# Designing a minibinder against a RelE/ParE family toxin

The surface covered in this study lies near the N-terminus of a type II toxin-antitoxin RelE/ParE family toxin from Gammaproteobacteria, and spans a strand and neighboring helices. The binder is a helical protein of 89 residues.

Target sequence: MAKYRVTICRSARKELEQLDPMILERIFPKIEALAENPYPPGCLKIQGQKNLWRIRVGDYRVIYSVSEEEKWVDIIAVRHRSKAYRF

Starting binder: QKKVFDFFERFADRFSGPEYPDPLKQLLLKSFKRLVKRFKKRGSASKKELKSLFKFVFEIQKIFEENPPSEKEVKKALKLIEKLLKKLQ

Modelled complex:
Amino acid sequence: MAKYRVTICRSARKELEQLDPMILERIFPKIEALAENPYPPGCLKIQGQKNLWRIRVGDYRVIYSVSEEEKWVDIIAVRHRSKAYRF
Amino acid sequence: QKKVFDFFERFADRFSGPEYPDPLKQLLLKSFKRLVKRFKKRGSASKKELKSLFKFVFEIQKIFEENPPSEKEVKKALKLIEKLLKKLQ
């Protein structure tokens, strides 16, 4: 029984669809795990964003929002670490 | 690859509970579970086949957020799953 509902926003879905399936098989179990615990070891809260978080999966970063009121995790972006963004 | 098939099974199990009683949704899950079991028995999936499996994951998540689900989208997903099952014969 999952504690949180996990969704993937449209732009993040499009980013995931472009990835090699071998990378997807590493990323999706980590996304699934967020339904049980959105704050796994190694997660980082994004500075200046109250409900925005990041985890690492190999060379990729999964950015997600957490609503504790709705028990909802929304996957916002999936980015390669070489894209030096502020997330 | 064994880890990814376990993921697909756990994904499907997450939606098998009583909180999702719609018969069309459960029919779609049953078909997807059958497909995953076939790949697990074979022990491997090509890159193209994995891409299709992940596409089904995305479609199932989308369909399960709707009440009632789109019958058109469910039938489309079922047809694609059946097509892939036939190729695995």

All structures and outcomes here are computed, and none comes from an experiment. Each round makes a substitution in the binder and compares the result with the best design so far.

## Round 1: F54H

F54 lies in the binder's third helix. The starting design has no reliably modelled position on the target, so its contacts are unknown. Is F54H an upgrade for binding?

Prediction: No, it's a downgrade. The placement stays uncertain, leaving no contacts to explain the result.

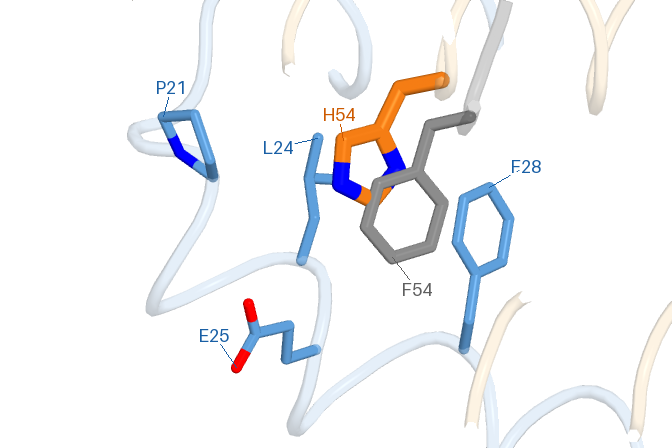
F54H near target P21, L24, E25 and F28, with the old side chain gray, the new one orange and target residues blue. These views use one predicted model apiece and draw its polar contacts as dashes; some don't hold up in repeat predictions, and the text doesn't count them.

## Round 2: E65R

E65, further along the third helix, also has no dependable contacts yet. Is there any binding penalty from reversing its charge?

Prediction: Yes, a penalty. The binder still has no settled position, so the cause is unclear.

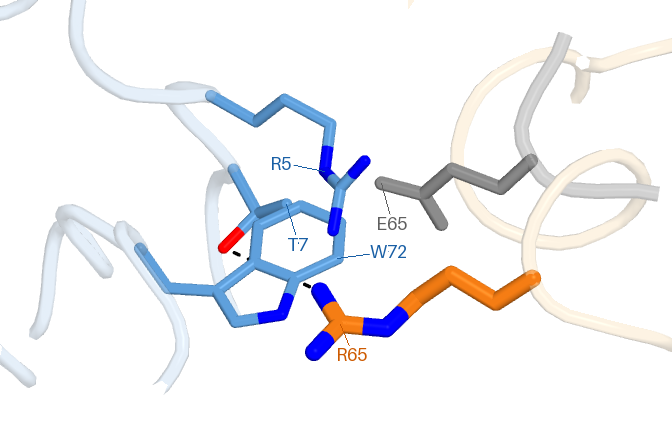
E65R with target R5, T7 and W72.

## Round 3: F58L

F58 sits between those positions, its partners likewise unknown. Does the smaller leucine strengthen binding?

Prediction: Yes, it strengthens binding greatly, and F58L is kept. The binder now has a defined position, with L58 against target R13, L16, E17 and F28. Leucine probably fits along this helix where a rigid ring could not.

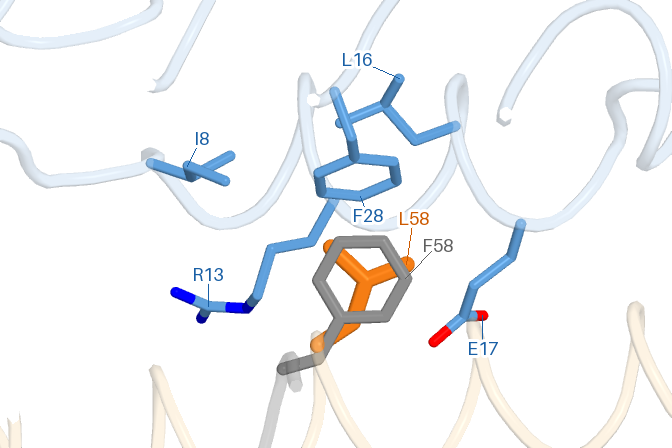
F58L with target I8, R13, L16, E17 and F28.

## Round 4: F7A

F7, in the binder's first helix, touches target F28 and E32. Is trimming it to alanine an upgrade?

Prediction: Yes, it's an upgrade, and F7A joins F58L. A7 meets target F28 and P29, while binder F8 and F11 both gain contact with F28. Removing the ring seems to let its neighbors reach the target, outweighing losses such as binder R10's salt bridge to target E32.

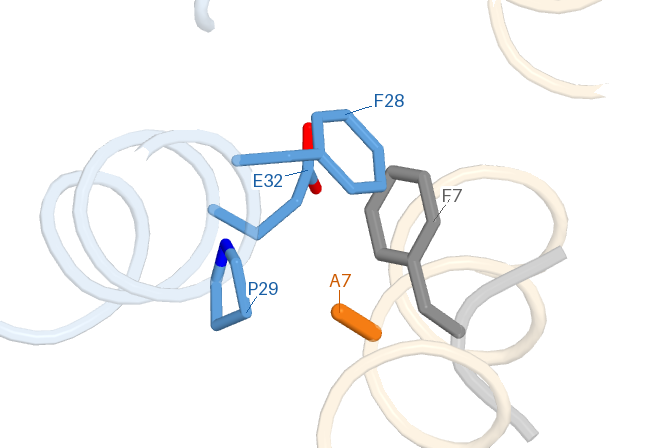
F7A with target F28, P29 and E32.

## Round 5: F11H

F11, a turn further along, now rests against target F28 and E32. Does histidine carry a binding penalty?

Prediction: Yes, a large one. H11 keeps both partners and hydrogen-bonds to E32, but binder E65 loses its hydrogen bond to the target I8 backbone. A polar ring is probably a poor companion for the hydrophobic F28.

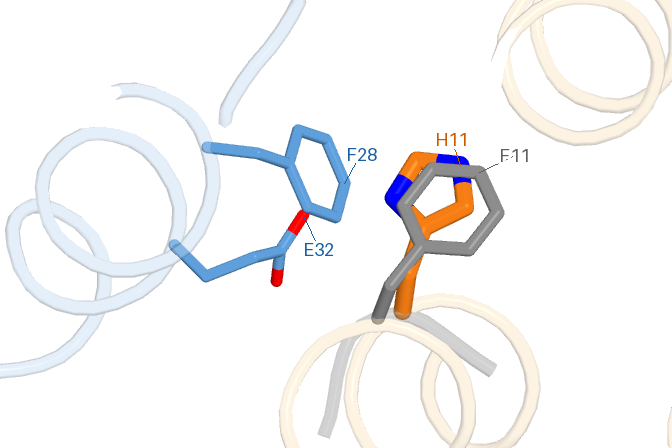
F11H with target F28 and E32.

## Round 6: F11Y

Tyrosine adds a hydroxyl to the same ring that touches target F28 and E32. Does it strengthen binding?

Prediction: No, binding gets weaker. Y11 holds F28 but loses E32, which pairs with binder R10 again. The preserved six-membered ring may explain why tyrosine costs less than histidine.

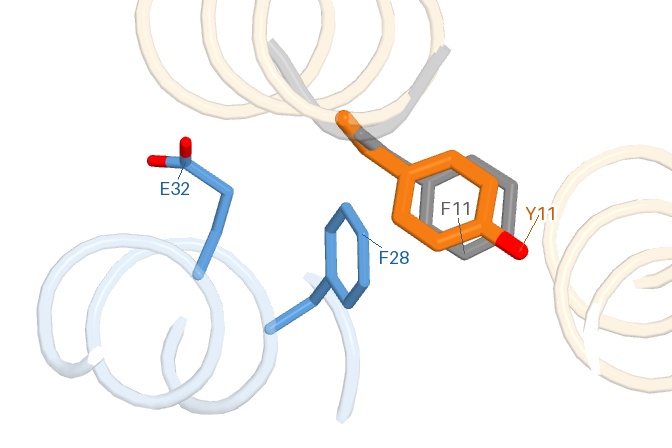
F11Y with target F28 and E32.

## Round 7: F11L

Leucine offers target F28 and E32 an aliphatic partner in place of F11. Is it an upgrade?

Prediction: No, it's a steep downgrade. L11 touches both, plus target V6, but binder Q61 loses its hydrogen bond to the V6 backbone. Taken together, the variants suggest that position 11 needs a ring that is both aromatic and nonpolar.

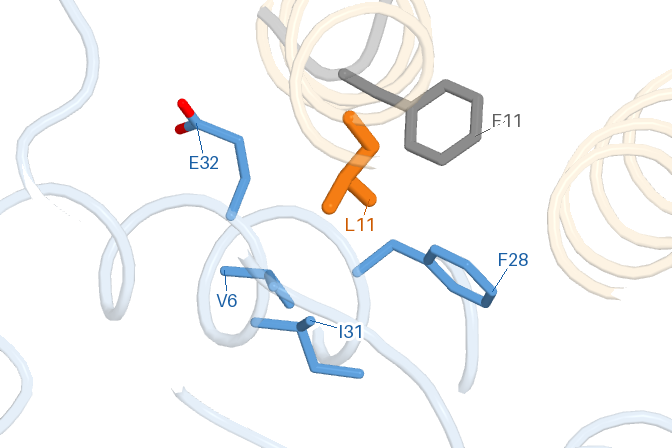
F11L with target V6, F28, I31 and E32.

## Round 8: F54M

In the best design so far, F54 lies across target L24, E25 and F28. Is there any binding penalty from methionine?

Prediction: Yes, a penalty. M54 keeps L24 and F28 and trades E25 for L16. A flexible chain probably covers this patch less well than a flat hydrophobic ring, which would also fit the earlier histidine result.

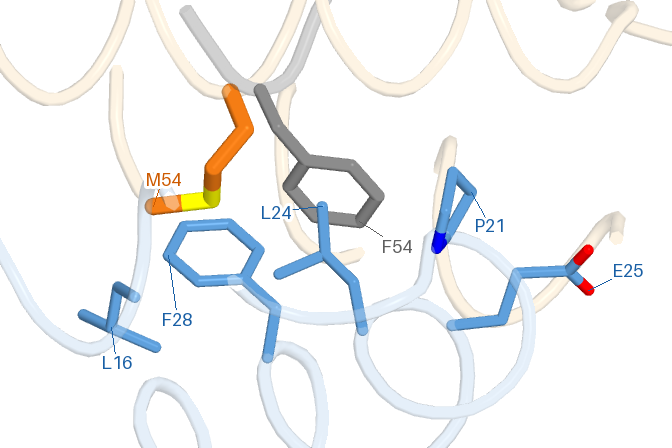
F54M with target L16, P21, L24, E25 and F28.

## Round 9: F8Y

F8, in the first helix, touches target F28. Does tyrosine strengthen binding?

Prediction: No, binding gets much weaker. Y8 still touches F28, and small shifts elsewhere do not explain so large a drop. The hydroxyl may be buried without a partner.

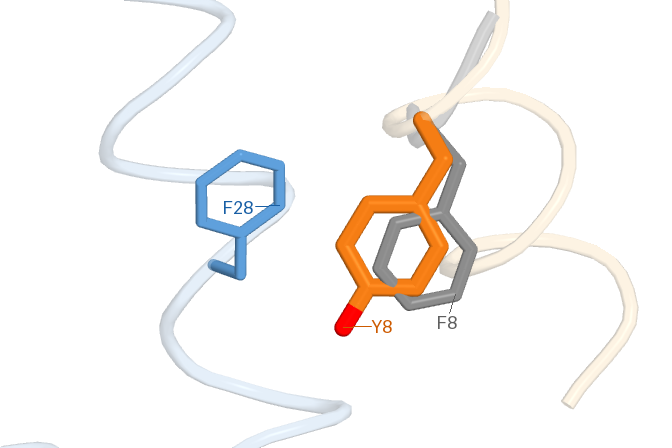
F8Y with target F28.

## Round 10: R14F

R14, in the first helix, touches target A2 and V6 and forms a salt bridge with target E32. Is phenylalanine an upgrade?

Prediction: No, it's a major downgrade. F14 contacts target V6, E32 and A35, but the salt bridge goes, as do hydrogen bonds from binder Q61 and E65 to the target strand's backbone. A bulky nonpolar ring may disturb this polar edge.

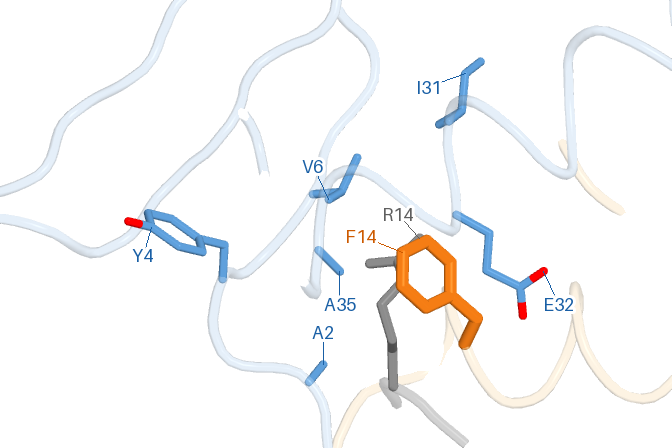
R14F with target A2, Y4, V6, E32 and A35.

## Round 11: E65Y

E65 now touches target T7, hydrogen-bonds to the target I8 backbone and forms a salt bridge with target R13. Does tyrosine bring a binding penalty?

Prediction: Yes, a penalty. Y65 lies against target R5 and T7, and the added surface apparently cannot replace the lost polar interactions.

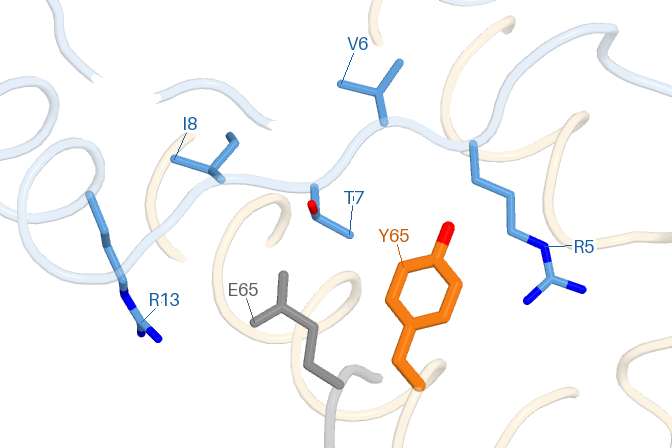
E65Y with target R5, T7, I8 and R13.

## Round 12: R14Q

Glutamine puts a neutral amide in place of R14, which touches target A2 and V6 and pairs with target E32. Does it strengthen binding?

Prediction: Yes, it strengthens binding, and R14Q is carried forward with F58L and F7A. Q14 hydrogen-bonds to the target V6 backbone, and its own backbone bonds to target R5. Since both replacements give up the salt bridge, glutamine's advantage over phenylalanine probably lies in bonding to the strand.

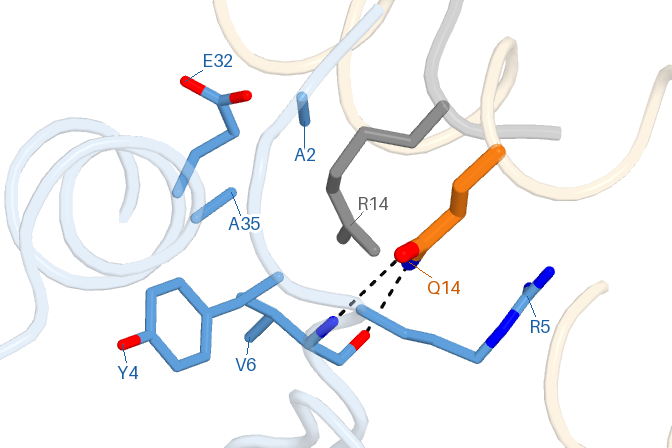
R14Q with target A2, Y4, R5, V6 and E32.

## Round 13: Y20F

Y20, in a binder loop, leans on target R5 and hydrogen-bonds to it. Is removing its hydroxyl an upgrade?

Prediction: No, it's a sideways move, and Y20 stays. F20 keeps the contact without the hydrogen bond, suggesting that the bond adds little.

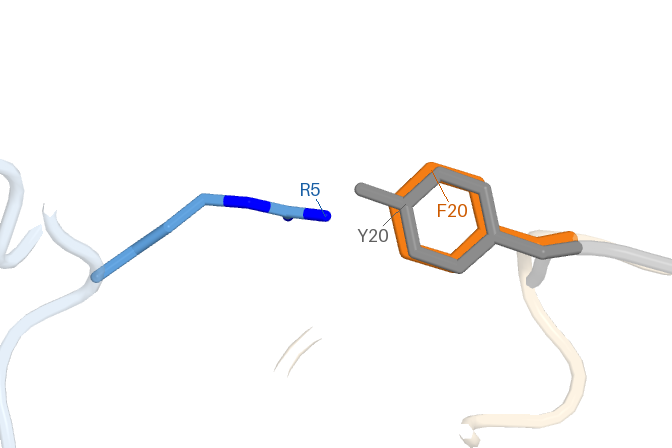
Y20F with target R5.

## Round 14: E65Q

In the best design so far, E65's contact is its salt bridge with target R13. Is there any binding penalty from the similarly shaped glutamine?

Prediction: Yes, a penalty. Q65 touches target T7 but loses the bridge. Arginine, tyrosine and glutamine all fare worse here, which points to a need for negative charge.

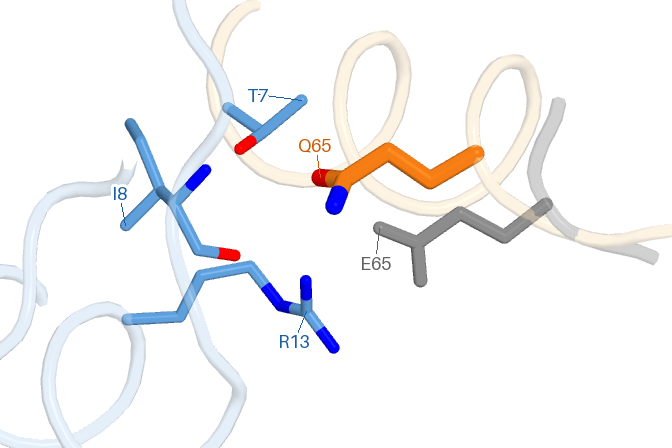
E65Q with target T7, I8 and R13.

## Round 15: V57L

V57, in the third helix, touches target F28. Does the larger leucine strengthen binding?

Prediction: No, binding stays about the same, so V57 remains. L57 also touches F28, while nearby binder F54 shifts toward target L16 and E17. Either aliphatic side chain seems adequate.

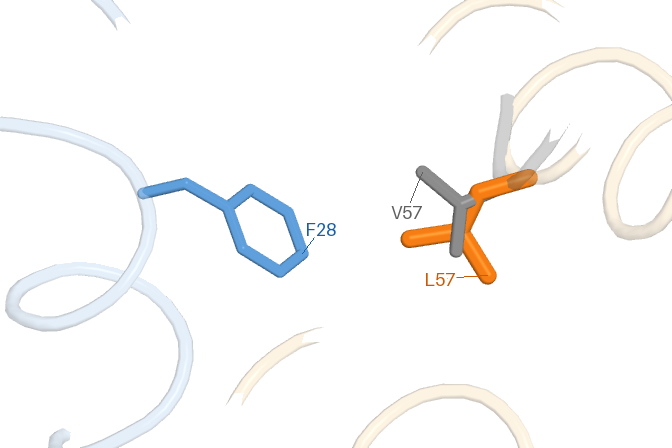
V57L with target F28.

## Round 16: R10Y

R10, in the first helix, now lies against target E32 and forms a salt bridge with it. Is tyrosine an upgrade?

Prediction: No, it's a severe downgrade. Y10 touches target K3, E32 and A35, but the bridge disappears, along with the bond from binder Q14's backbone to target R5. Losing these polar links probably outweighs the added contact.

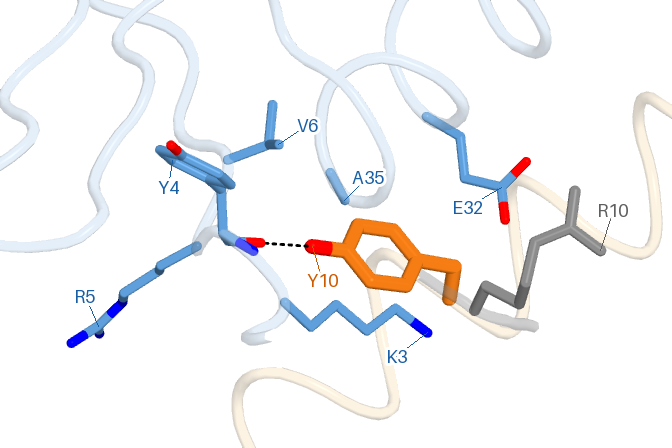
R10Y with target K3, Y4, R5, E32 and A35.

## Round 17: Q61T

Q61, in the third helix, touches target T7 and I8 and hydrogen-bonds to the I8 backbone. Does threonine carry a binding penalty?

Prediction: Yes, a penalty. T61 touches only target R13, and is probably too short to reach the strand's backbone.

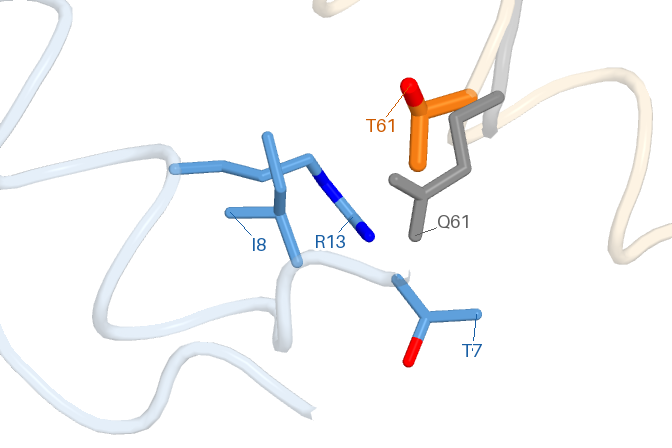
Q61T with target T7, I8 and R13.

## What this target wants from a binder

The best design overall combines F7A, R14Q and F58L. It is predicted to bind far better than the starting design, with a confidently modelled interface.

Final binder: QKKVFDAFERFADQFSGPEYPDPLKQLLLKSFKRLVKRFKKRGSASKKELKSLFKFVLEIQKIFEENPPSEKEVKKALKLIEKLLKKLQ

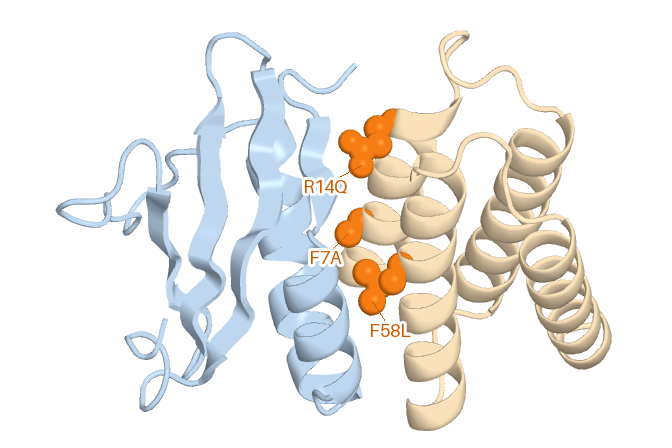
The final complex, with the target pale blue, the binder pale orange and side chains that differ from the start as orange spheres.

The predictions favor a hydrophobic cluster around target F28, with phenylalanine at binder positions 8, 11 and 54 and valine or leucine at 57. They prefer smaller side chains beside it: alanine at 7 and leucine at 58.

Around that cluster, they favor binder Q14 and Q61 hydrogen-bonding to the target strand's backbone, binder R10 pairing with target E32, and binder E65 pairing with target R13. Either tyrosine or phenylalanine at 20 suits target R5.

The modelled results argue against polar rings or aliphatic replacements for the cluster's phenylalanines, against aromatic rings at 7, 10, 14, 58 and 65, and against shortening Q61 or removing E65's negative charge.